Side-chain substitutions in a minibinder against a BioF2-like acetyltransferase domain-containing protein

The starting design was a 63-residue minibinder that laid two helices across a largely aromatic patch of its target, a BioF2-like acetyltransferase domain-containing protein from Candidatus Methanoperedens nitroreducens. The structures were modelled, so read every binding effect as a prediction too.

Target, possibly one domain of the protein: MLSNKFRKNLRKGEKNIKKKIGNIEFKKFPTTNSLEKNLNDFWKMHQKKMNYQDVPGLSETQKGFLTDVAEKFAQNGWLNLSFLDVNGQHVSGVLGFEYSGKYYYYQTAFDPNYSYSLVIFIYYIS

Starting binder: EEELLEKEAEEEEKFRKMFYELFQKAWYRYKDNEKKFKEAIELMKEIADAAGFDFEEILKELQ

The two are predicted to dock like this:
């Protein structure tokens, strides 16, 4: 359970972002519908994160297996593929899984110009 | 309560079946590359642990 002070700091951060940046939208894609397109969008942002950190990205083999995992989870309704959008642009995202009401996040991505967006993202998924 | 336990058991069996399929895919894709196979298996362990399953028990059932 998050502390009241921590929750207050998250809400304050969201308020500042909305004031400075504009429209914020949370999007979730839990099914096989358009899964290939949504995964491609996620991997592109993930690569930008890795390039920013000067770390090699995931191999095509690793992405291939994670795609297989995502497809199976989506078929069962357990996929957590989600994005935080600012003015229609993905600025952060999660490729993860949820099962029996538990959430776990395997891969995260962010636009380097919006690195603080993961804090806001955690707020929306709480 | 008994209905909730039966539903939870059905979801657990569904997860185990999916996990077996993913293990088979990992073996098929990476059997010739020990490093990549280990990476796939560690991902599966993380998923199983997060969902509250004993990964070693699941692997034992596959053997």
């Amino acid at each position: 359970m998050l502390s009241n002070k921590f929750r207050k700091n998250l809400r304050k951060g969201e308020k500042n972002i909305k004031k400075k940046i504009g429209n914020i939208e949370f999007k979730k894609f839990p099914t096989t519908n358009s899964l290939e397109k949504n995964l491609n969008d996620f991997w592109k942002m993930h690569q930008k994160k890795m390039n920013y950190q000067d770390v090699p990205g995931l191999s095509e083999t690793q992405k291939g297996f994670l795609t297989d995992v995502a497809e199976k989870f989506a078929q069962n309704g357990w996929l957590n593929l989600s994005f935080l959008d600012v003015n229609g642009q993905h600025v952060s995202g999660v490729l993860g899984f949820e099962y029996s009401g538990k959430y776990y996040y395997y891969q995260t991505a962010f636009d380097p110009n919006y690195s603080y967006s993961l804090v806001i993202f955690i707020y929306y998924i709480s | 309560e008994e209905e909730l336990l039966e539903k939870e058991a059905e979801e657990e069996e569904k997860f185990r079946k999916m996990f077996y399929e993913l293990f088979q895919k990992a073996w098929y894709r990476y059997k010739d590359n020990e490093k990549k196979f280990k990476e796939a298996i560690e991902l599966m362990k993380e998923i199983a642990d997060a969902a509250g399953f004993d990964f070693e028990e699941i692997l034992k059932e596959l053997q």

The binder's first helix ran from target Y99 and W78 along a helical stretch carrying F73, K72, D68 and F65. Its second helix came back over target F65 toward strand residues F97, Y104 and Y106. Each candidate below made substitutions in the current lead, initially this starting design.

The first candidate combined F15W and K25W. Binder F15 had rested on target W78 and Y99, and K25 on target D68. The predicted result was a loss of binding relative to the lead. No reliable bound arrangement emerged. Tryptophan may have been too bulky for the aromatic cleft around position 15, though either substitution could have been responsible.

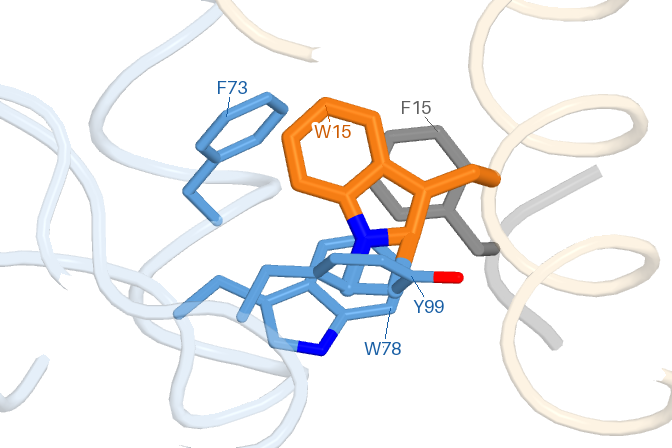
F15W beside target F73, W78 and Y99, with the old side chain gray, the new one orange and target residues blue. In every panel, a dashed line is a polar contact in that particular model; the text follows the consensus of the predictions, so the two can differ.

Next came K14D and L22K. Binder K14 had touched target N76 and W78, while L22 lay against target V69 and K72. Predicted affinity fell steeply, and the model could not place the binder with confidence. A plausible cause was putting a positive charge at a hydrophobic contact, right beside the target's own lysine.

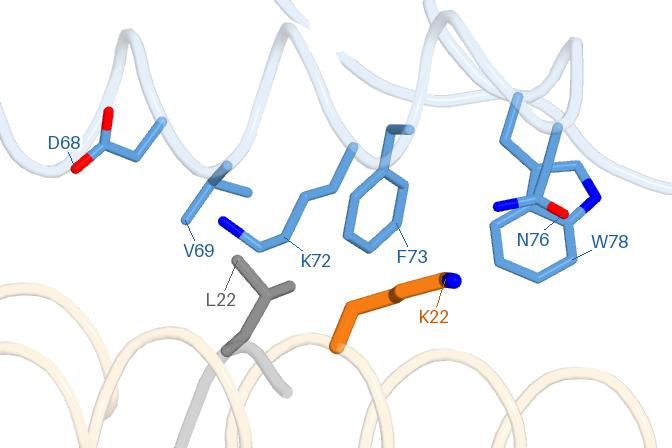
L22K near target D68, V69, K72 and F73.

E11I and I47Y changed a glutamate with a backbone hydrogen bond to target Y99 and an isoleucine nestled among target F73, F97 and Y104. Computed affinity went down sharply, leaving no trustworthy complex. Isoleucine can still make backbone bonds, so I would sooner suspect the tyrosine of crowding the target's rings.

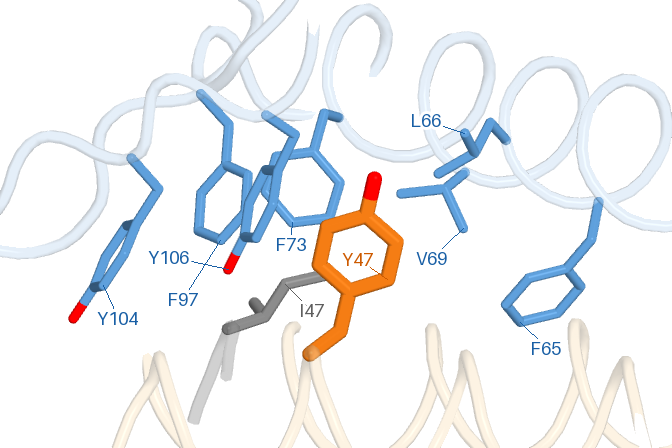
I47Y among target V69, F73, F97, Y104 and Y106.

K25L and L43G replaced the lysine over target D68 and a leucine touching target F65, L66 and Y106. Put simply, the binder was predicted to stick less tightly, and its placement became uncertain. Glycine removes the whole side chain and destabilizes helices, which made it the likelier culprit.

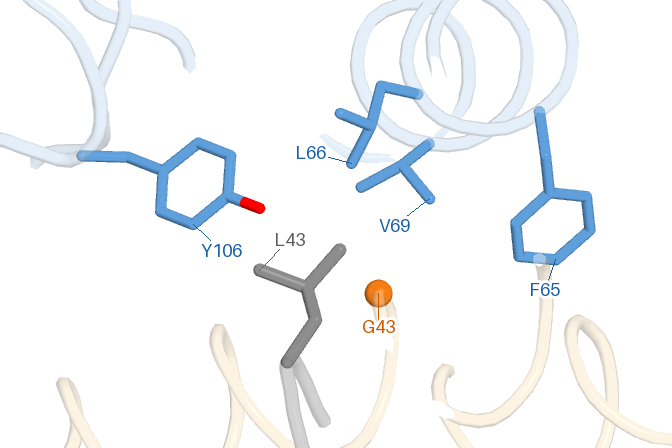
L43G near target F65, L66, V69 and Y106.

E11D and R29K kept both charges. Binder E11 had made the backbone bond to target Y99, and R29 a salt bridge with target D68. Modelled binding showed a gain, and this became the current lead. Both interactions survived, and D11 also leaned on target W78 and Y99. Elsewhere, binder L43 reached target Q62 and I47 reached V69, while A50 drew away from target Y104. The shorter side chains perhaps let the helices settle differently.

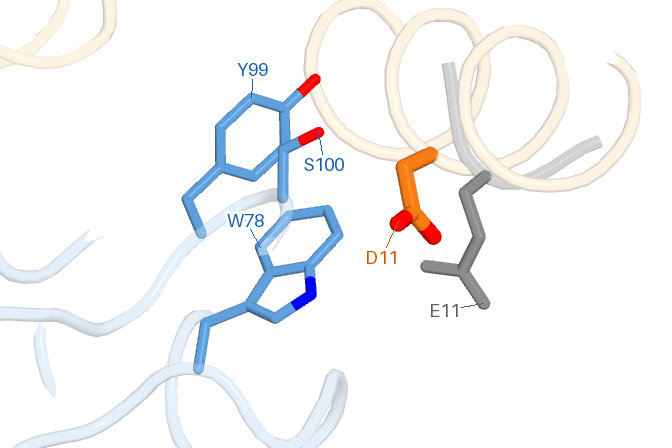
E11D beside target W78, Y99 and S100.

F15M and Y30P altered the phenylalanine now touching target F73, W78 and Y99, and a tyrosine lying on target T61 and F65. Predicted affinity dropped far below the lead's, with no dependable docking. Methionine lacks a flat ring to set against aromatics, and proline disrupts helical hydrogen bonding, so both were reasonable suspects.

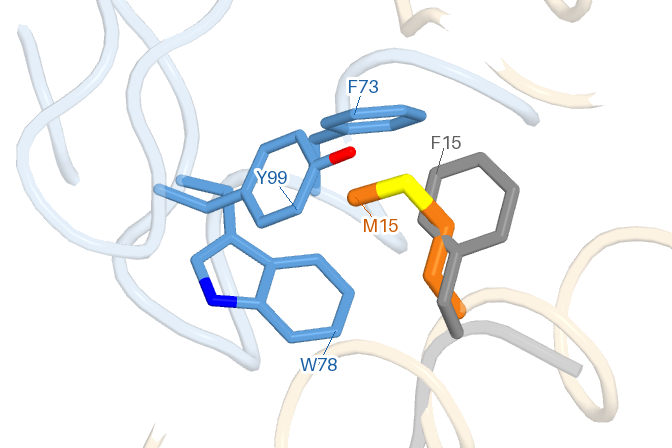
F15M beside target F73, W78 and Y99.

In the M18T and A50M candidate, the outgoing methionine had covered target K72, F73 and W78, and the alanine had only grazed target Y104. Computed affinity went up by a large margin, and both were carried forward. Binder T18 kept F73 and W78 and hydrogen-bonded to target N76, while M50 spread over target F97, Y104 and Y106. A hydroxyl beside an amide and a flexible hydrophobic chain on an underused aromatic surface could each have helped.

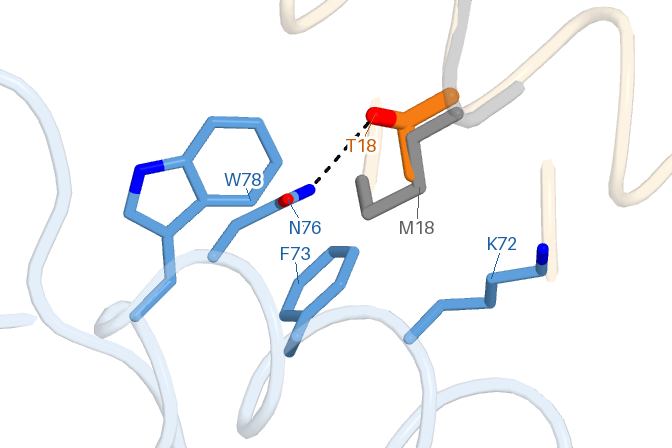
M18T near target K72, F73, N76 and W78.

A40H and F53V changed an alanine facing target F65 and a loop phenylalanine resting on target Y99. The binder was predicted to hold on much less tightly. H40 still met F65, but V53 had no lasting target contact. Binder L22 and A26 also came off F65, and K29 lost its salt bridge to target D68, suggesting that histidine had wedged the neighboring helix away.

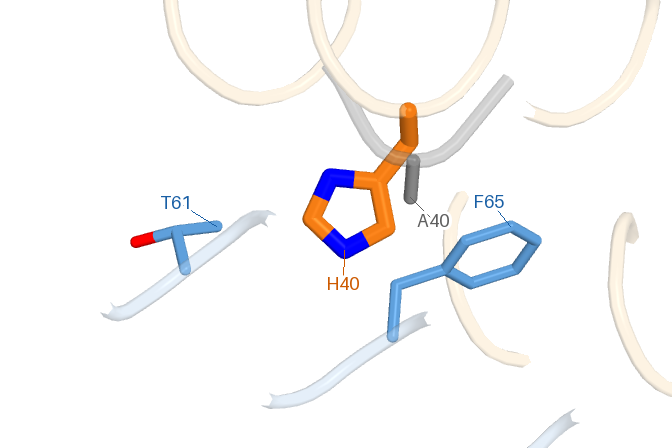
A40H beside target T61 and F65.

F19M and M44A replaced binder residues touching target F73 and F65, respectively. Predicted binding came out ahead, making this the current lead. Each new residue kept its partner, and binder F15 and I47 regained target F73 and V69, although M50 slipped off target F97 and E39 off Q62. Trimming bulk may have let the surrounding side chains seat better.

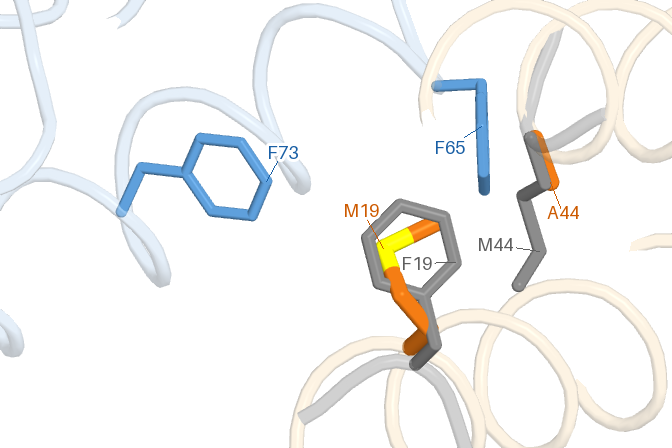
F19M and M44A with target F73 and F65.

D11E and K25H followed. Binder D11 had lain against target Y99 with its backbone bond, and K25 had formed a salt bridge with target D68. Predicted affinity stayed level, so the lead was retained. E11 touched Y99 and hydrogen-bonded to target W78, while H25 hydrogen-bonded to D68. Apparently one set of polar interactions could stand in for another at these edges.

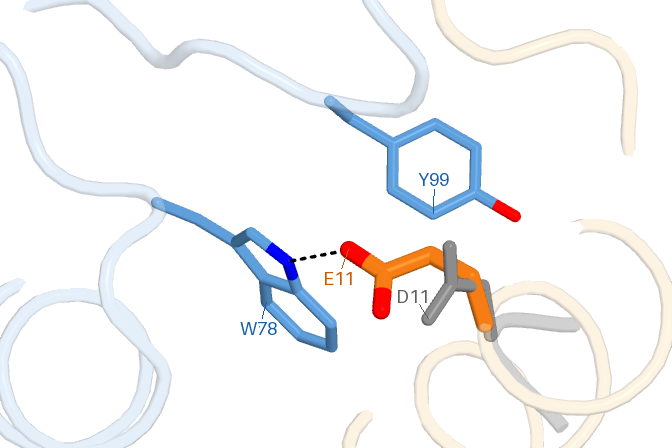
D11E beside target W78 and Y99.

L22I and E39A changed the leucine spanning target F65, D68, V69 and K72, and a glutamate hydrogen-bonded to target S59. Modelled affinity held steady, and neither was kept. I22 preserved those contacts except D68, while A39 merely brushed target Q62. This suggested that hydrophobic coverage at 22 mattered more than exact shape, and that the S59 bond was dispensable.

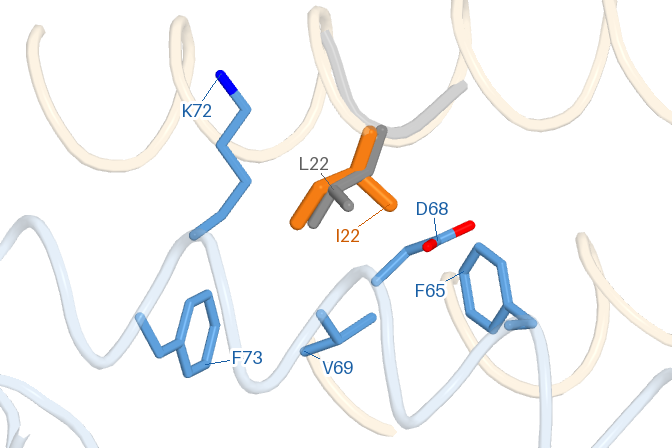
L22I near target F65, D68, V69, K72 and F73.

A26M and A44G replaced alanines that both touched target F65. The pair was predicted to loosen the binder's grip. M26 still reached the ring, but G44 hardly did, and binder L22 lost it. Extra bulk on one side, a gap on the other, or glycine's flexibility could have spoiled the fit.

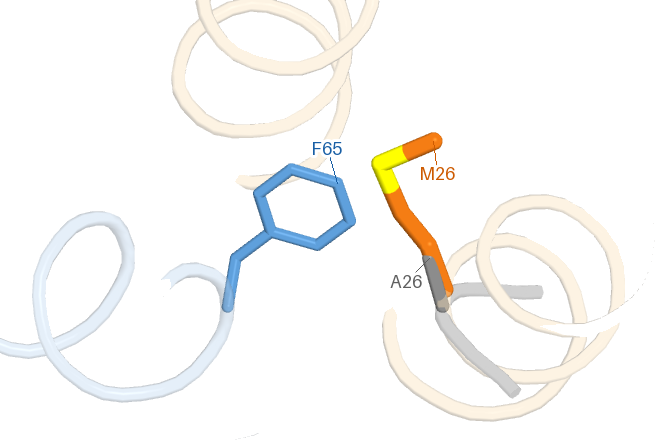
A26M beside target F65.

D11R and A40H changed the aspartate at target Y99 and the alanine at target F65. The computed result was a large loss of binding. R11 kept Y99 and added a hydrogen bond to target S100, and H40 touched target T61 as well as F65. However, binder E12 lost its backbone bond to Y99, and A26 and K29 again parted from target F65 and D68. That repeated pattern pointed toward the histidine.

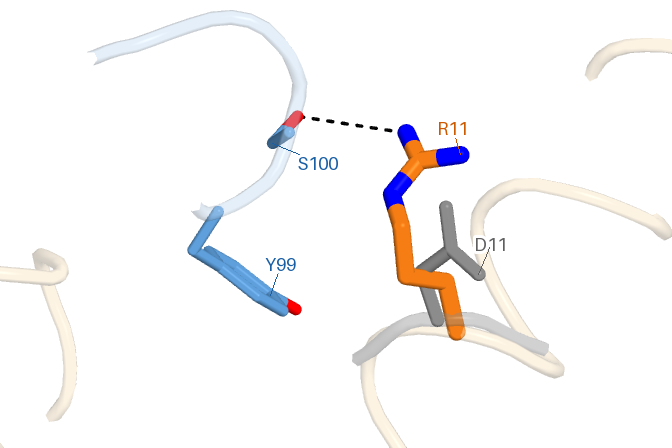
D11R beside target Y99 and S100.

F15L and A40S altered the phenylalanine among target F73, W78 and Y99 and, again, the alanine on target F65. Predicted affinity fell a long way. Both replacements kept their partners, but binder T18 lost its bond to target N76, I47 left target F73, and F53 left Y99. The ring at 15 may have been organizing its neighbors, although serine's polarity against F65 could also have hurt.

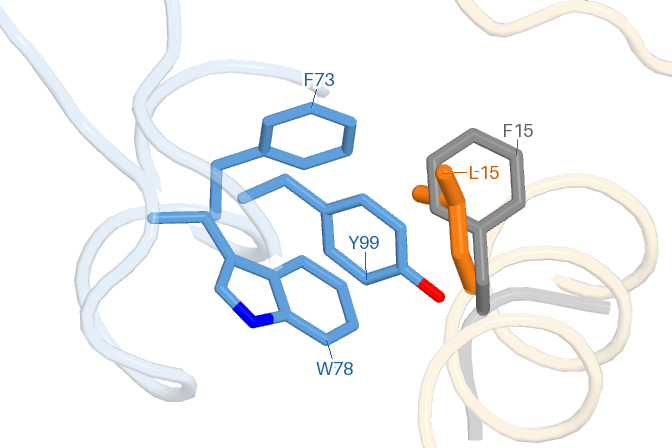
F15L beside target F73, W78 and Y99.

Y30N and F53Y changed residues resting on target T61 and Y99, respectively. Computed affinity was essentially unchanged, and the lead stayed. N30 scarcely reached T61, Y53 kept its contact with Y99 and added a hydrogen bond, and binder F15 lost target F73. Either the effects offset each other or both positions tolerated these changes.

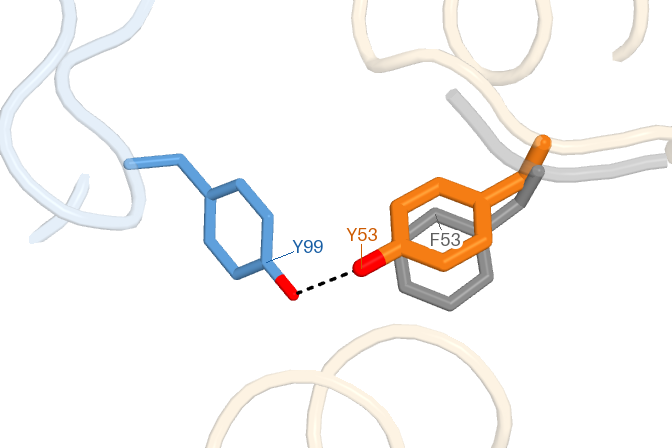
F53Y beside target Y99.

F23Y and Y28N involved binder residues with no consistent target contact. The binder was predicted to stick much as before, and neither was adopted. The new side chains also stayed clear of the target, which probably explained the indifference.

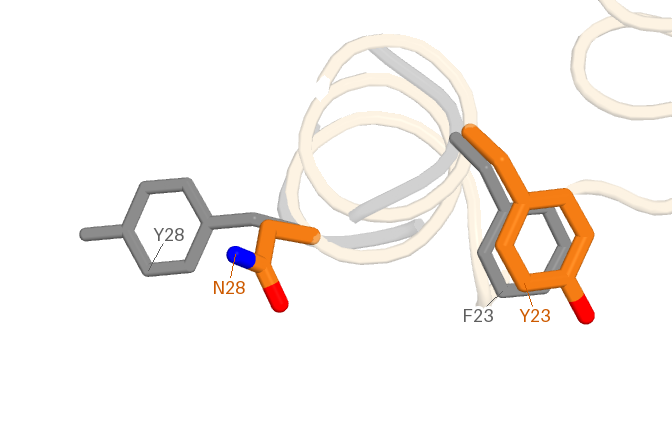
F23Y and Y28N, with no target residue close enough to draw.

K25I and K29R replaced lysines that each formed a salt bridge with target D68. Predicted binding was on a par with the lead, which stood. I25 still touched D68 without a charge, while R29 maintained its salt bridge. A positive residue at 29 seemed sufficient.

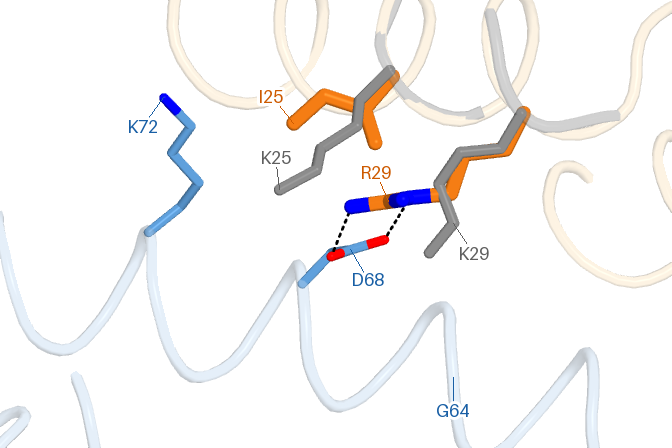
K25I and K29R near target G64, D68 and K72.

M19I and A44F changed the methionine on target F73 and the alanine on target F65. Modelled affinity dropped heavily. I19 no longer held any target contact. F44 touched F65 and V69 on the target, but binder L43 lost F65. The large ring probably displaced its neighbor, and isoleucine may have lacked the reach for F73.

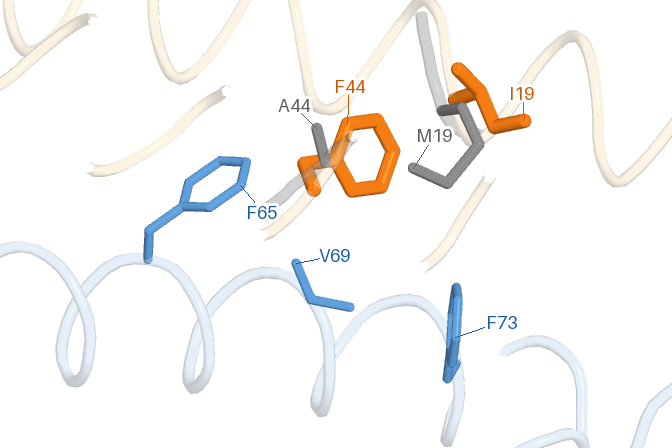
A44F and M19I with target F65, V69 and F73.

F15L and A40G again changed the residue among target F73, W78 and Y99 and the one facing target F65. Predicted affinity went down greatly. L15 kept its partners, but G40 lost steady contact. Binder F23 moved onto F65 as L22 left it, and the bonds from T18 to target N76 and K29 to target D68 disappeared. The N76 bond vanished in both F15L candidates, hinting that leucine shifted that end of the interface.

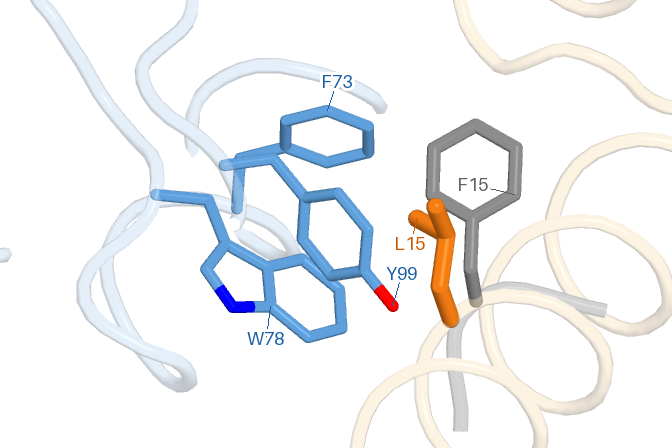
F15L among target F73, W78 and Y99.

The best design overall carried E11D, M18T, F19M, R29K, M44A and A50M. It had a confidently modelled interface and was predicted to bind far better than the start.

Final binder: EEELLEKEAEDEEKFRKTMYELFQKAWYKYKDNEKKFKEAIELAKEIADMAGFDFEEILKELQ

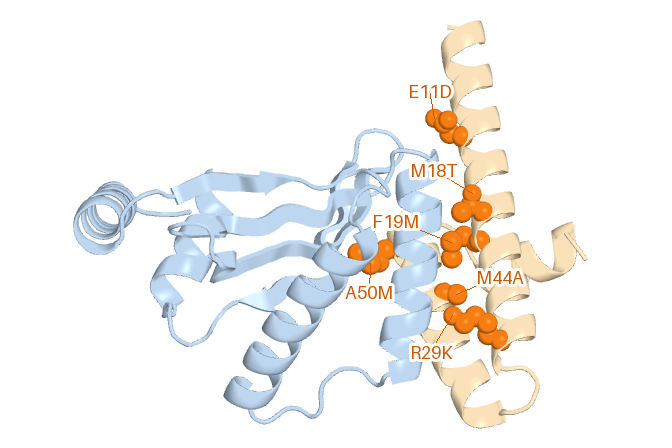
The final complex, with the target pale blue, the binder pale orange and side chains that differ from the start as orange spheres.

Since substitutions came in pairs, preferences at single positions remain inferences. The predictions favored a hydrophobic center, with binder F15 among target F73, W78 and Y99, leucine or isoleucine at 22 over target V69, and L43 and I47 covering the surface from target F65 to Y106. They also favored T18 bonding to target N76, M19 reaching target F73, and M50 lying across target Y104 and Y106. Around target F65, alanines at binder 26, 40 and 44 fared best.

At the edges, the predictions favored an acidic residue at binder 11, an aromatic at 53 against target Y99, and lysine or arginine at 29 for target D68, with more freedom at 23, 25, 28, 30 and 39. They argued against replacing F15, putting charge at 22, enlarging I47, introducing glycine or proline into the helices, or crowding target F65 with bigger side chains.